The target was the coenzyme PQQ synthesis protein D (PqqD) from Actinomycetes.

Target sequence: MVTFAARVILTETEHGTVLLDERTGRYWITNDTATTVLRSFAEGGTVLDAASALCESNPGLDMNDAERDVTALLDQLRHGGLVLS

Starting nanobody, numbered sequentially along the chain: QVQLQESGGGLVQAGGSLRLSCAASGRTSSISAMGWFRQAPGKEREFVAAIIFEVDFTYDADSVKGRFAISRDNAKNTVYLQMNSLKPEDTAVYYCAAIIVTGSGLDPTQERYWGQGTQVTVSS

All structures and effects described here came from computational prediction, and none was measured in a laboratory.

The first step put arginine in place of the nanobody's Tyr59 (CDR2) and phenylalanine in place of Pro108 (CDR3). The pair was predicted to be neutral, leaving the starting design as the incumbent. Arg59 still packed against the target's Ile9 and Leu20, and traded a hydrogen bond to Glu22 for a salt bridge. Residue 108 left the target's His79 for Trp28, Gln76, Gly80 and Leu82, yet these new contacts brought no net gain.

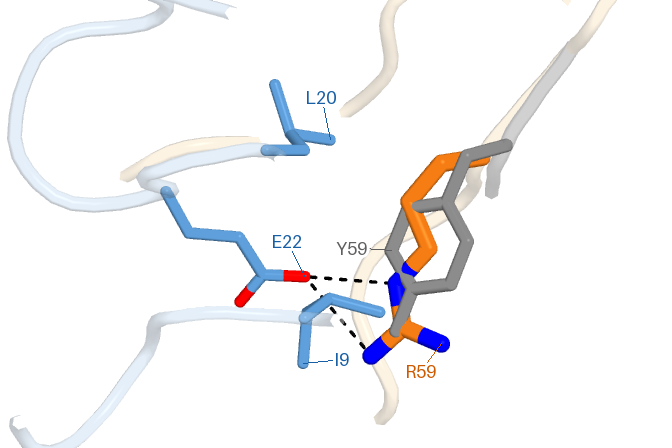
Arginine in place of Tyr59 beside Ile9, Leu20 and Glu22, with the old side chain gray, the new one orange and target residues blue. Dashes in these pictures mark polar contacts in a single prediction; a bond that most other predictions lack is treated as absent in the text.

With asparagine in place of Asp107 and glycine in place of Pro108, predicted affinity was essentially unchanged, and the incumbent stayed. The backbone hydrogen bond from residue 107 to the target's Trp28 disappeared, as did the proline's packing on His79. The new residues only grazed the target, suggesting that neither original contact was essential.

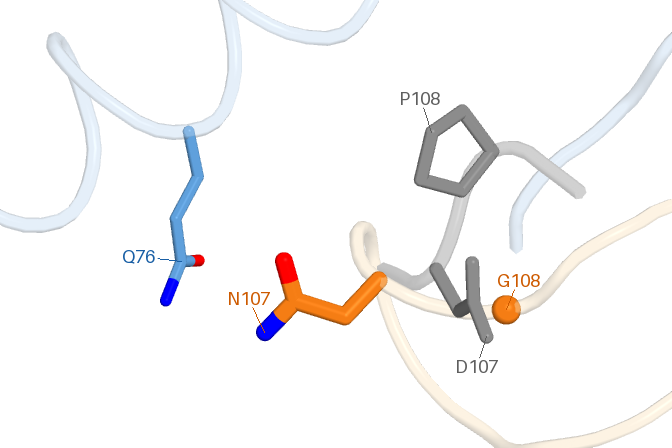
Asparagine and glycine in place of Asp107 and Pro108 near target Gln76, with the old binder laid onto the new pose.

Isoleucine in place of Ser32 (CDR1), together with threonine in place of Tyr59, was predicted to weaken binding greatly. No reliable pose emerged. Isoleucine cannot reproduce the serine's side-chain hydrogen bonding at the target's Tyr27, and threonine may be too short to span Ile9, Leu20 and Glu22; either swap could have been responsible.

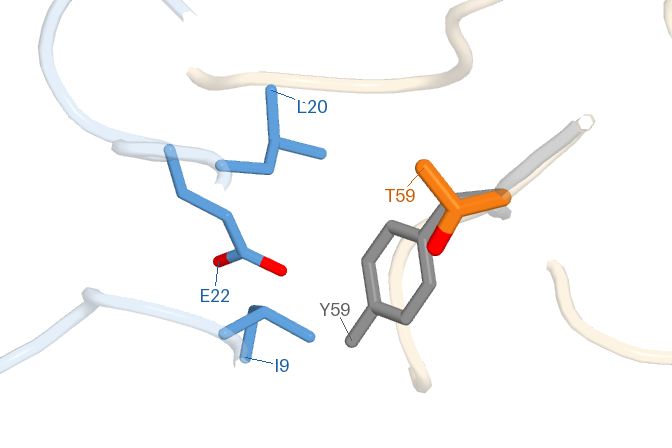
Threonine in place of Tyr59 near target Ile9, Leu20 and Glu22, with the variant laid onto the earlier design's pose.

Next came threonine in place of Asp107 and phenylalanine in place of Arg112, both in CDR3. They were predicted to be tolerated, without displacing the incumbent. Arg112 had hydrogen-bonded to the backbone of the target's Thr24 but sat near the like-charged Arg26, whereas phenylalanine packed on Gly25 and Arg26. Thr107 rested on the target's Gln76. Any benefit may have been offset by lost contacts from the nanobody's Ser32 and Phe37.

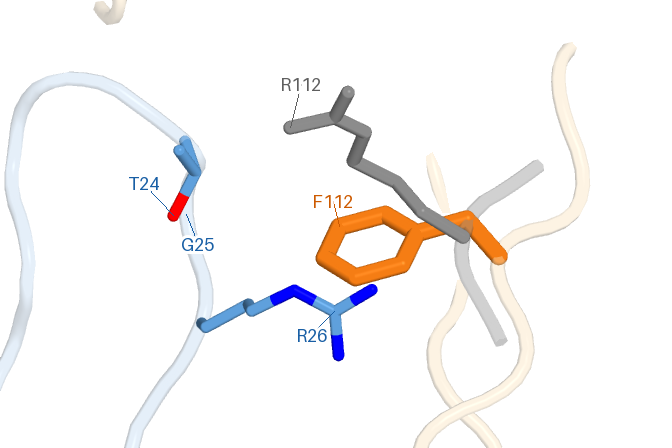
Phenylalanine in place of Arg112, with target Thr24, Gly25 and Arg26.

The modelled interface deteriorated sharply with lysine in place of Gly105 and valine in place of Gln110, both in CDR3. Gln110 had packed on the target's Arg26 and hydrogen-bonded to the backbone of Tyr27, a bond that valine's side chain cannot form. Lysine added bulk and charge where glycine had skimmed the target's Trp28. The variant could not be placed with confidence, so these explanations remained tentative.

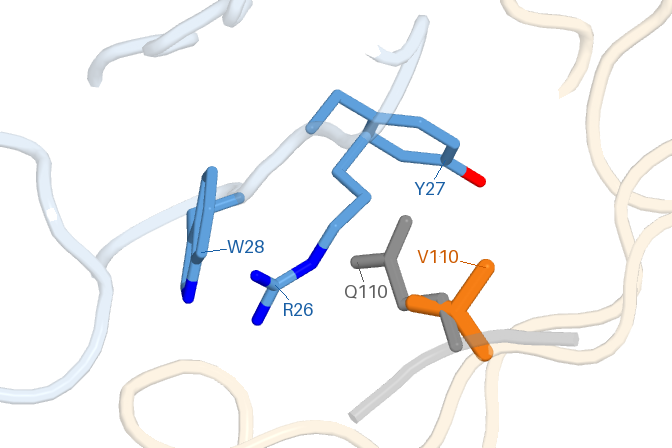
Valine in place of Gln110, with target Arg26, Tyr27 and Trp28.

Glycine in place of Ala33 (CDR1) and lysine in place of Asp107 lowered predicted affinity. Without its methyl group, residue 33 hardly reached the target's Tyr27, and Lys107 lacked the backbone hydrogen bond to Trp28. That bond had been dispensable earlier, so the lost packing or the reversed charge seemed likelier causes.

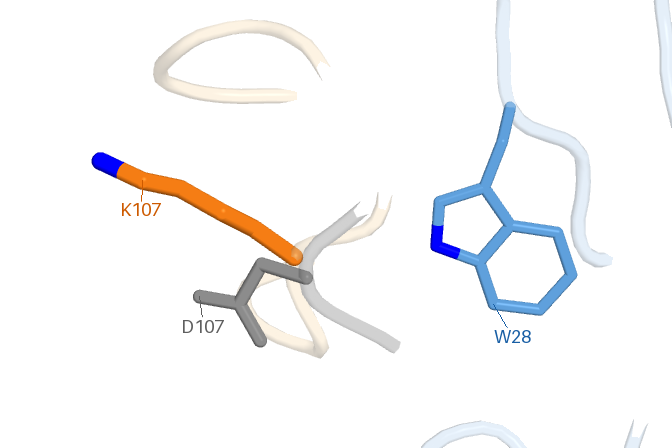
Lysine in place of Asp107, with target Trp28.

A step combining serine in place of Phe57 (CDR2) with tyrosine in place of Val101 (CDR3) was predicted to be severely damaging, and gave no dependable pose. Phe57 had covered the target's Thr11, Thr13 and Val18, which a small polar residue would probably leave exposed. Tyrosine may also have crowded the target's Tyr27, against which valine had fitted.

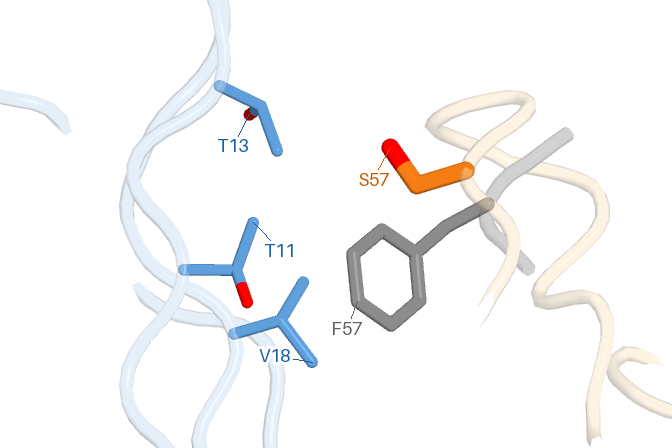
Serine in place of Phe57, with target Thr11, Thr13 and Val18.

Proline in place of Ala33 and valine in place of Asp107 were predicted to be deleterious. Both made contact, proline with the target's Tyr27 and valine with Trp28 and Gln76. Their neighbours paid the apparent price: the nanobody's Ser32 lost its hydrogen bond to Tyr27, and Leu106 withdrew from the target's Trp28 and Leu77.

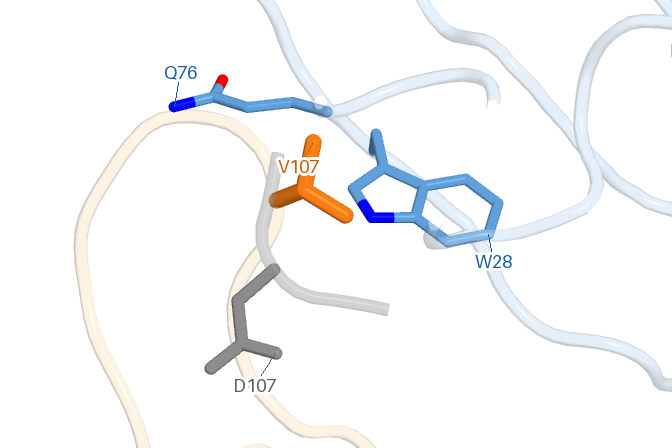
Valine in place of Asp107, with target Trp28 and Gln76.

Glycine in place of Ala33 was then paired with phenylalanine in place of Arg112. Predicted affinity held steady, and the starting design remained the incumbent. Phe112 again lay against the target's Gly25 and Arg26, while Gly33 had little contact with Tyr27. This cast suspicion on lysine in the earlier Gly33 variant, although a gain at 112 could have masked a loss at 33.

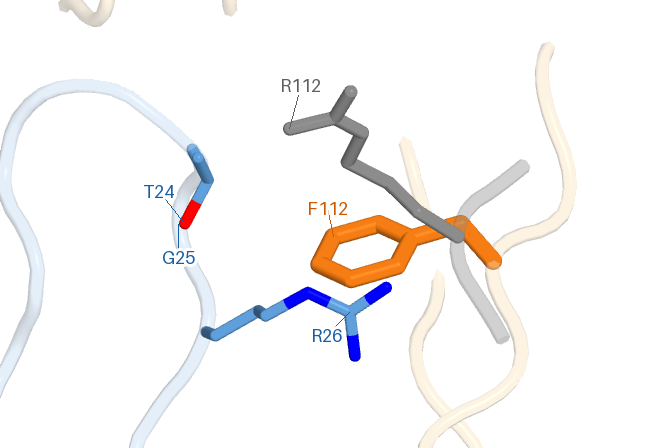
Phenylalanine in place of Arg112, with target Thr24, Gly25 and Arg26.

Within CDR2, tyrosine in place of Val55 and valine in place of Tyr59 made predicted affinity far lower, with no trustworthy pose. Val55 had nestled against the target's His15 and Ile29, where a large ring might not fit. Valine at 59 could not hydrogen-bond to the target's Glu22. As with threonine, a short branched residue there accompanied a collapse, though neither was tried alone.

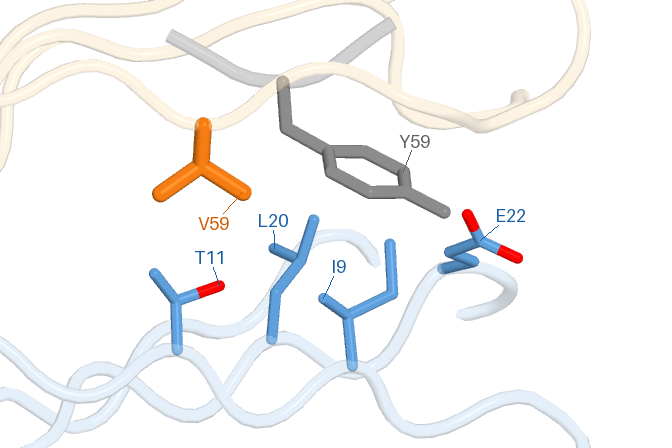
Valine in place of Tyr59, with target Ile9, Thr11, Leu20 and Glu22.

Histidine in place of Tyr59 and phenylalanine in place of Arg112 were predicted to strengthen binding, and this variant became the incumbent. Histidine's polar ring preserved the packing on the target's Ile9, Leu20 and Glu22 and the hydrogen bond to Glu22. Phe112 covered the target's Thr24, Gly25 and Arg26, presumably relieving charge repulsion, while the nanobody's Asp107 lost its bond to Trp28. Phe112 had previously appeared in neutral pairs, so histidine or the combination may have mattered, but the contacts did not settle which.

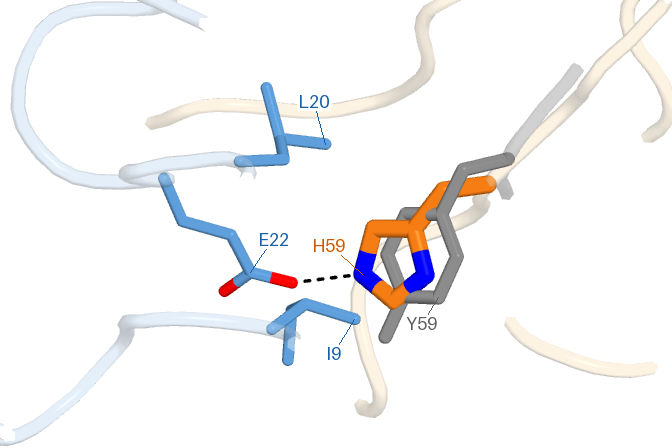
Histidine in place of Tyr59, with target Ile9, Leu20 and Glu22.

On that background, methionine in place of Phe57 and alanine in place of Pro108 improved the modelled interface, and both were carried into a new incumbent. Flexible, hydrophobic methionine kept the packing on the target's Thr11 and Val18. Proline had by then been resting on the target's Trp28; alanine, which unlike proline has a backbone NH, formed a backbone hydrogen bond to it. The nanobody's Asp107 and Gln110 gained hydrogen bonds to Gln76 and Arg26, respectively, while Ser32 lost its bond to Tyr27. A better-seated CDR3 was a plausible explanation, though neither swap was isolated.

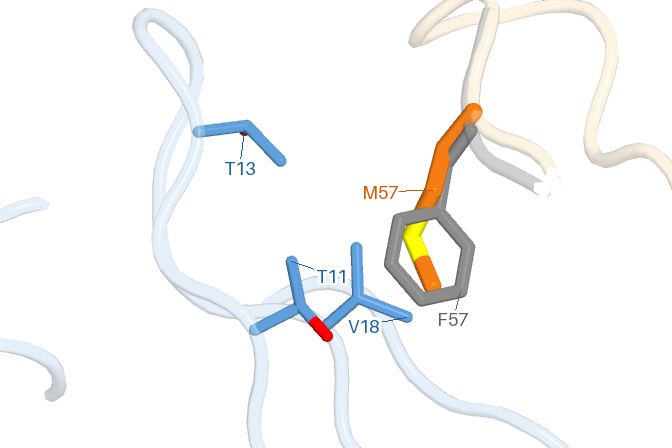
Methionine in place of Phe57, with target Thr11, Thr13 and Val18.

Valine in place of Gln110 and leucine in place of Phe112 were predicted to weaken binding relative to this incumbent. Valine still touched the target's Arg26 but lost the hydrogen bonds to it and to Tyr27's backbone, and leucine reached only Gly25. The nanobody's Ala108 also lost its bond to Trp28. Renewed bonding between its Ser32 and the target's Tyr27 apparently did not compensate.

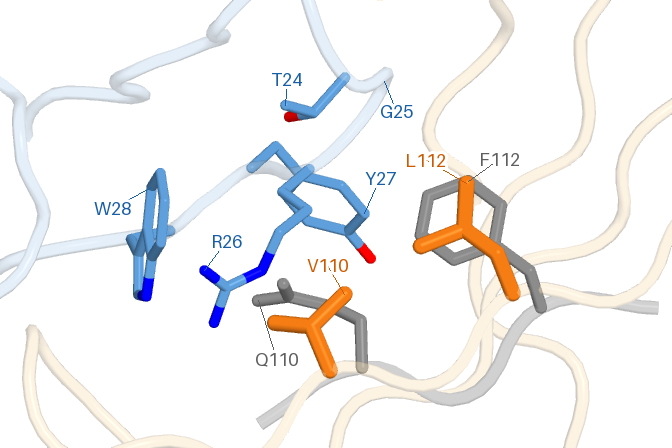
Valine and leucine in place of Gln110 and Phe112, with target residues Thr24 to Trp28.

Predicted affinity fell steeply with leucine in place of Gly105 and tryptophan in place of Phe112. Tryptophan retained contact with the target's Gly25 and Arg26. Leu105 settled on the target's Thr30, while the nanobody's Leu106 lost Thr30 and Leu73, and Asp107 lost its hydrogen bond to Gln76. This pattern suggested that bulk at 105 displaced the loop, although the larger ring at 112 could have contributed.

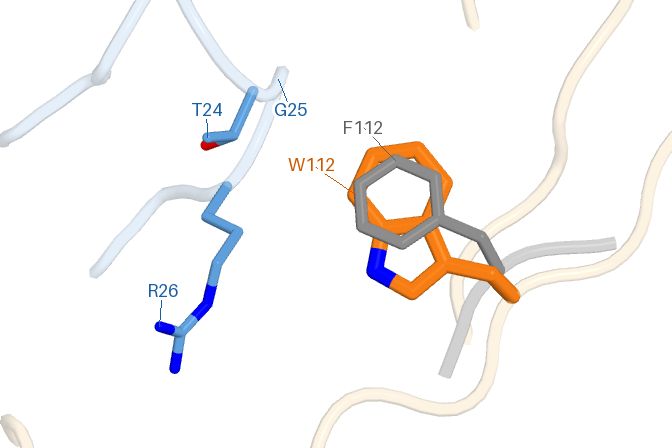
Tryptophan in place of Phe112, with target Thr24, Gly25 and Arg26.

Two CDR2 swaps, serine in place of Ile52 and leucine in place of Met57, were predicted to be damaging. Leucine kept methionine's contacts with the target's Thr11 and Val18, but serine only brushed Tyr27, on which isoleucine had packed. Hydrogen bonds from the nanobody's Ala108 to Trp28 and Gln110 to Arg26 also vanished. Reduced hydrophobic cover of Tyr27 was one possible cause.

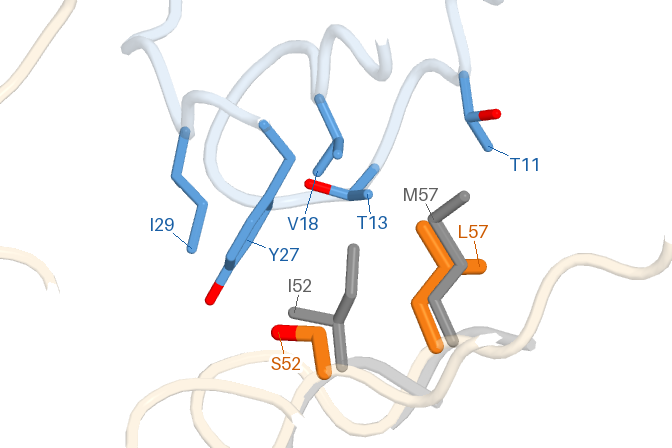
Leucine and serine in place of Met57 and Ile52, with target Thr11, Thr13, Val18, Tyr27 and Ile29.

With isoleucine in place of Gly105 and serine in place of Gln110, the modelled interface deteriorated. Like leucine, isoleucine took over the target's Thr30 from the nanobody's Leu106. Serine seemed too short to maintain glutamine's hydrogen bonds to the target's Arg26 and Tyr27, and the bond from the nanobody's Ala108 to Trp28 was again absent.

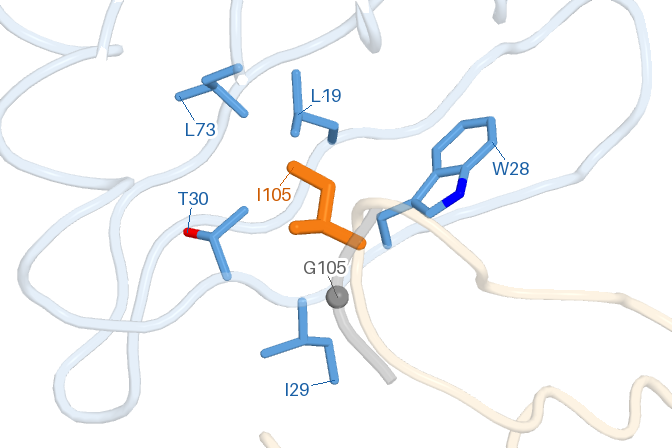
Isoleucine in place of Gly105, with target Leu19, Trp28, Ile29, Thr30 and Leu73.

Lysine in place of Asp107 and proline in place of Ala108 gave lower predicted affinity. Lysine lost aspartate's hydrogen bond to the target's Gln76, and the restored proline packed on Trp28 without alanine's backbone bond. The nanobody's Gln110 also lost its bond to Arg26, consistent with these neighbouring hydrogen bonds supporting one another.

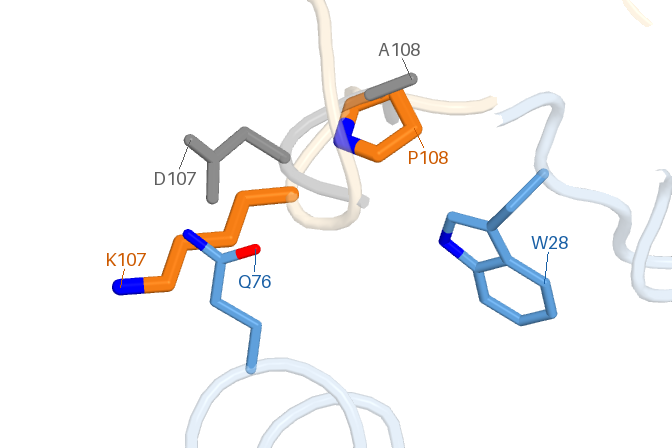
Lysine and proline in place of Asp107 and Ala108, with target Trp28 and Gln76.

The best design overall was therefore the incumbent carrying Met57, His59, Ala108 and Phe112. Its predicted affinity was far higher than that of the starting nanobody, although its modelled interface reached only moderate confidence.

Final sequence: QVQLQESGGGLVQAGGSLRLSCAASGRTSSISAMGWFRQAPGKEREFVAAIIFEVDMTHDADSVKGRFAISRDNAKNTVYLQMNSLKPEDTAVYYCAAIIVTGSGLDATQEFYWGQGTQVTVSS

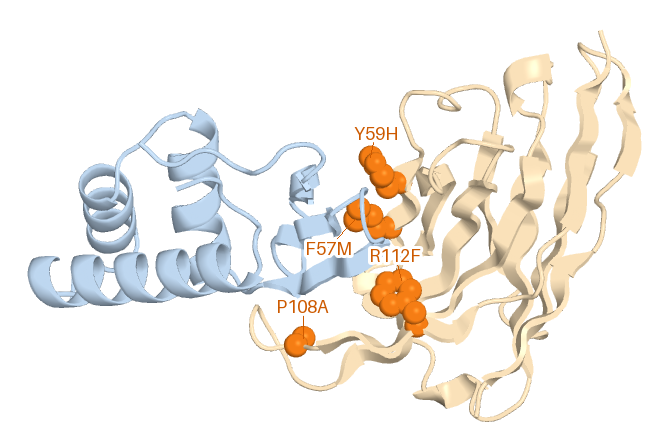
The whole final complex, with the target pale blue, the nanobody pale orange and side chains differing from the start as orange spheres.

Taken together, the predictions favored a binder that covered the target's strands with nonpolar side chains and secured them with hydrogen bonds. The nanobody's Ala33, Ile52, Ile99 and Val101 gathered around the target's Tyr27. Position 57 suited a sizeable hydrophobic residue, such as methionine, over the target's Thr11 and Val18. Position 59 suited a side chain able both to pack on the target's Ile9 and Leu20 and to bond with Glu22, as histidine did.

In CDR3, the favored arrangement had glycine at 105, leaving Leu106 room against the target's Trp28, Thr30, Leu73, Gln76 and Leu77. It continued with aspartate at 107 bonding to Gln76, alanine at 108 forming a backbone bond to Trp28, glutamine at 110 bonding to Arg26 and Tyr27, and phenylalanine at 112 lying on Gly25 and Arg26. The predictions disfavored variants with bulk at 105, short branched residues at 59, serine at 52 or 57, lysine or valine at 107, or any tested replacement of Gln110. Because every swap was made in a pair, these position-by-position preferences remained inferences.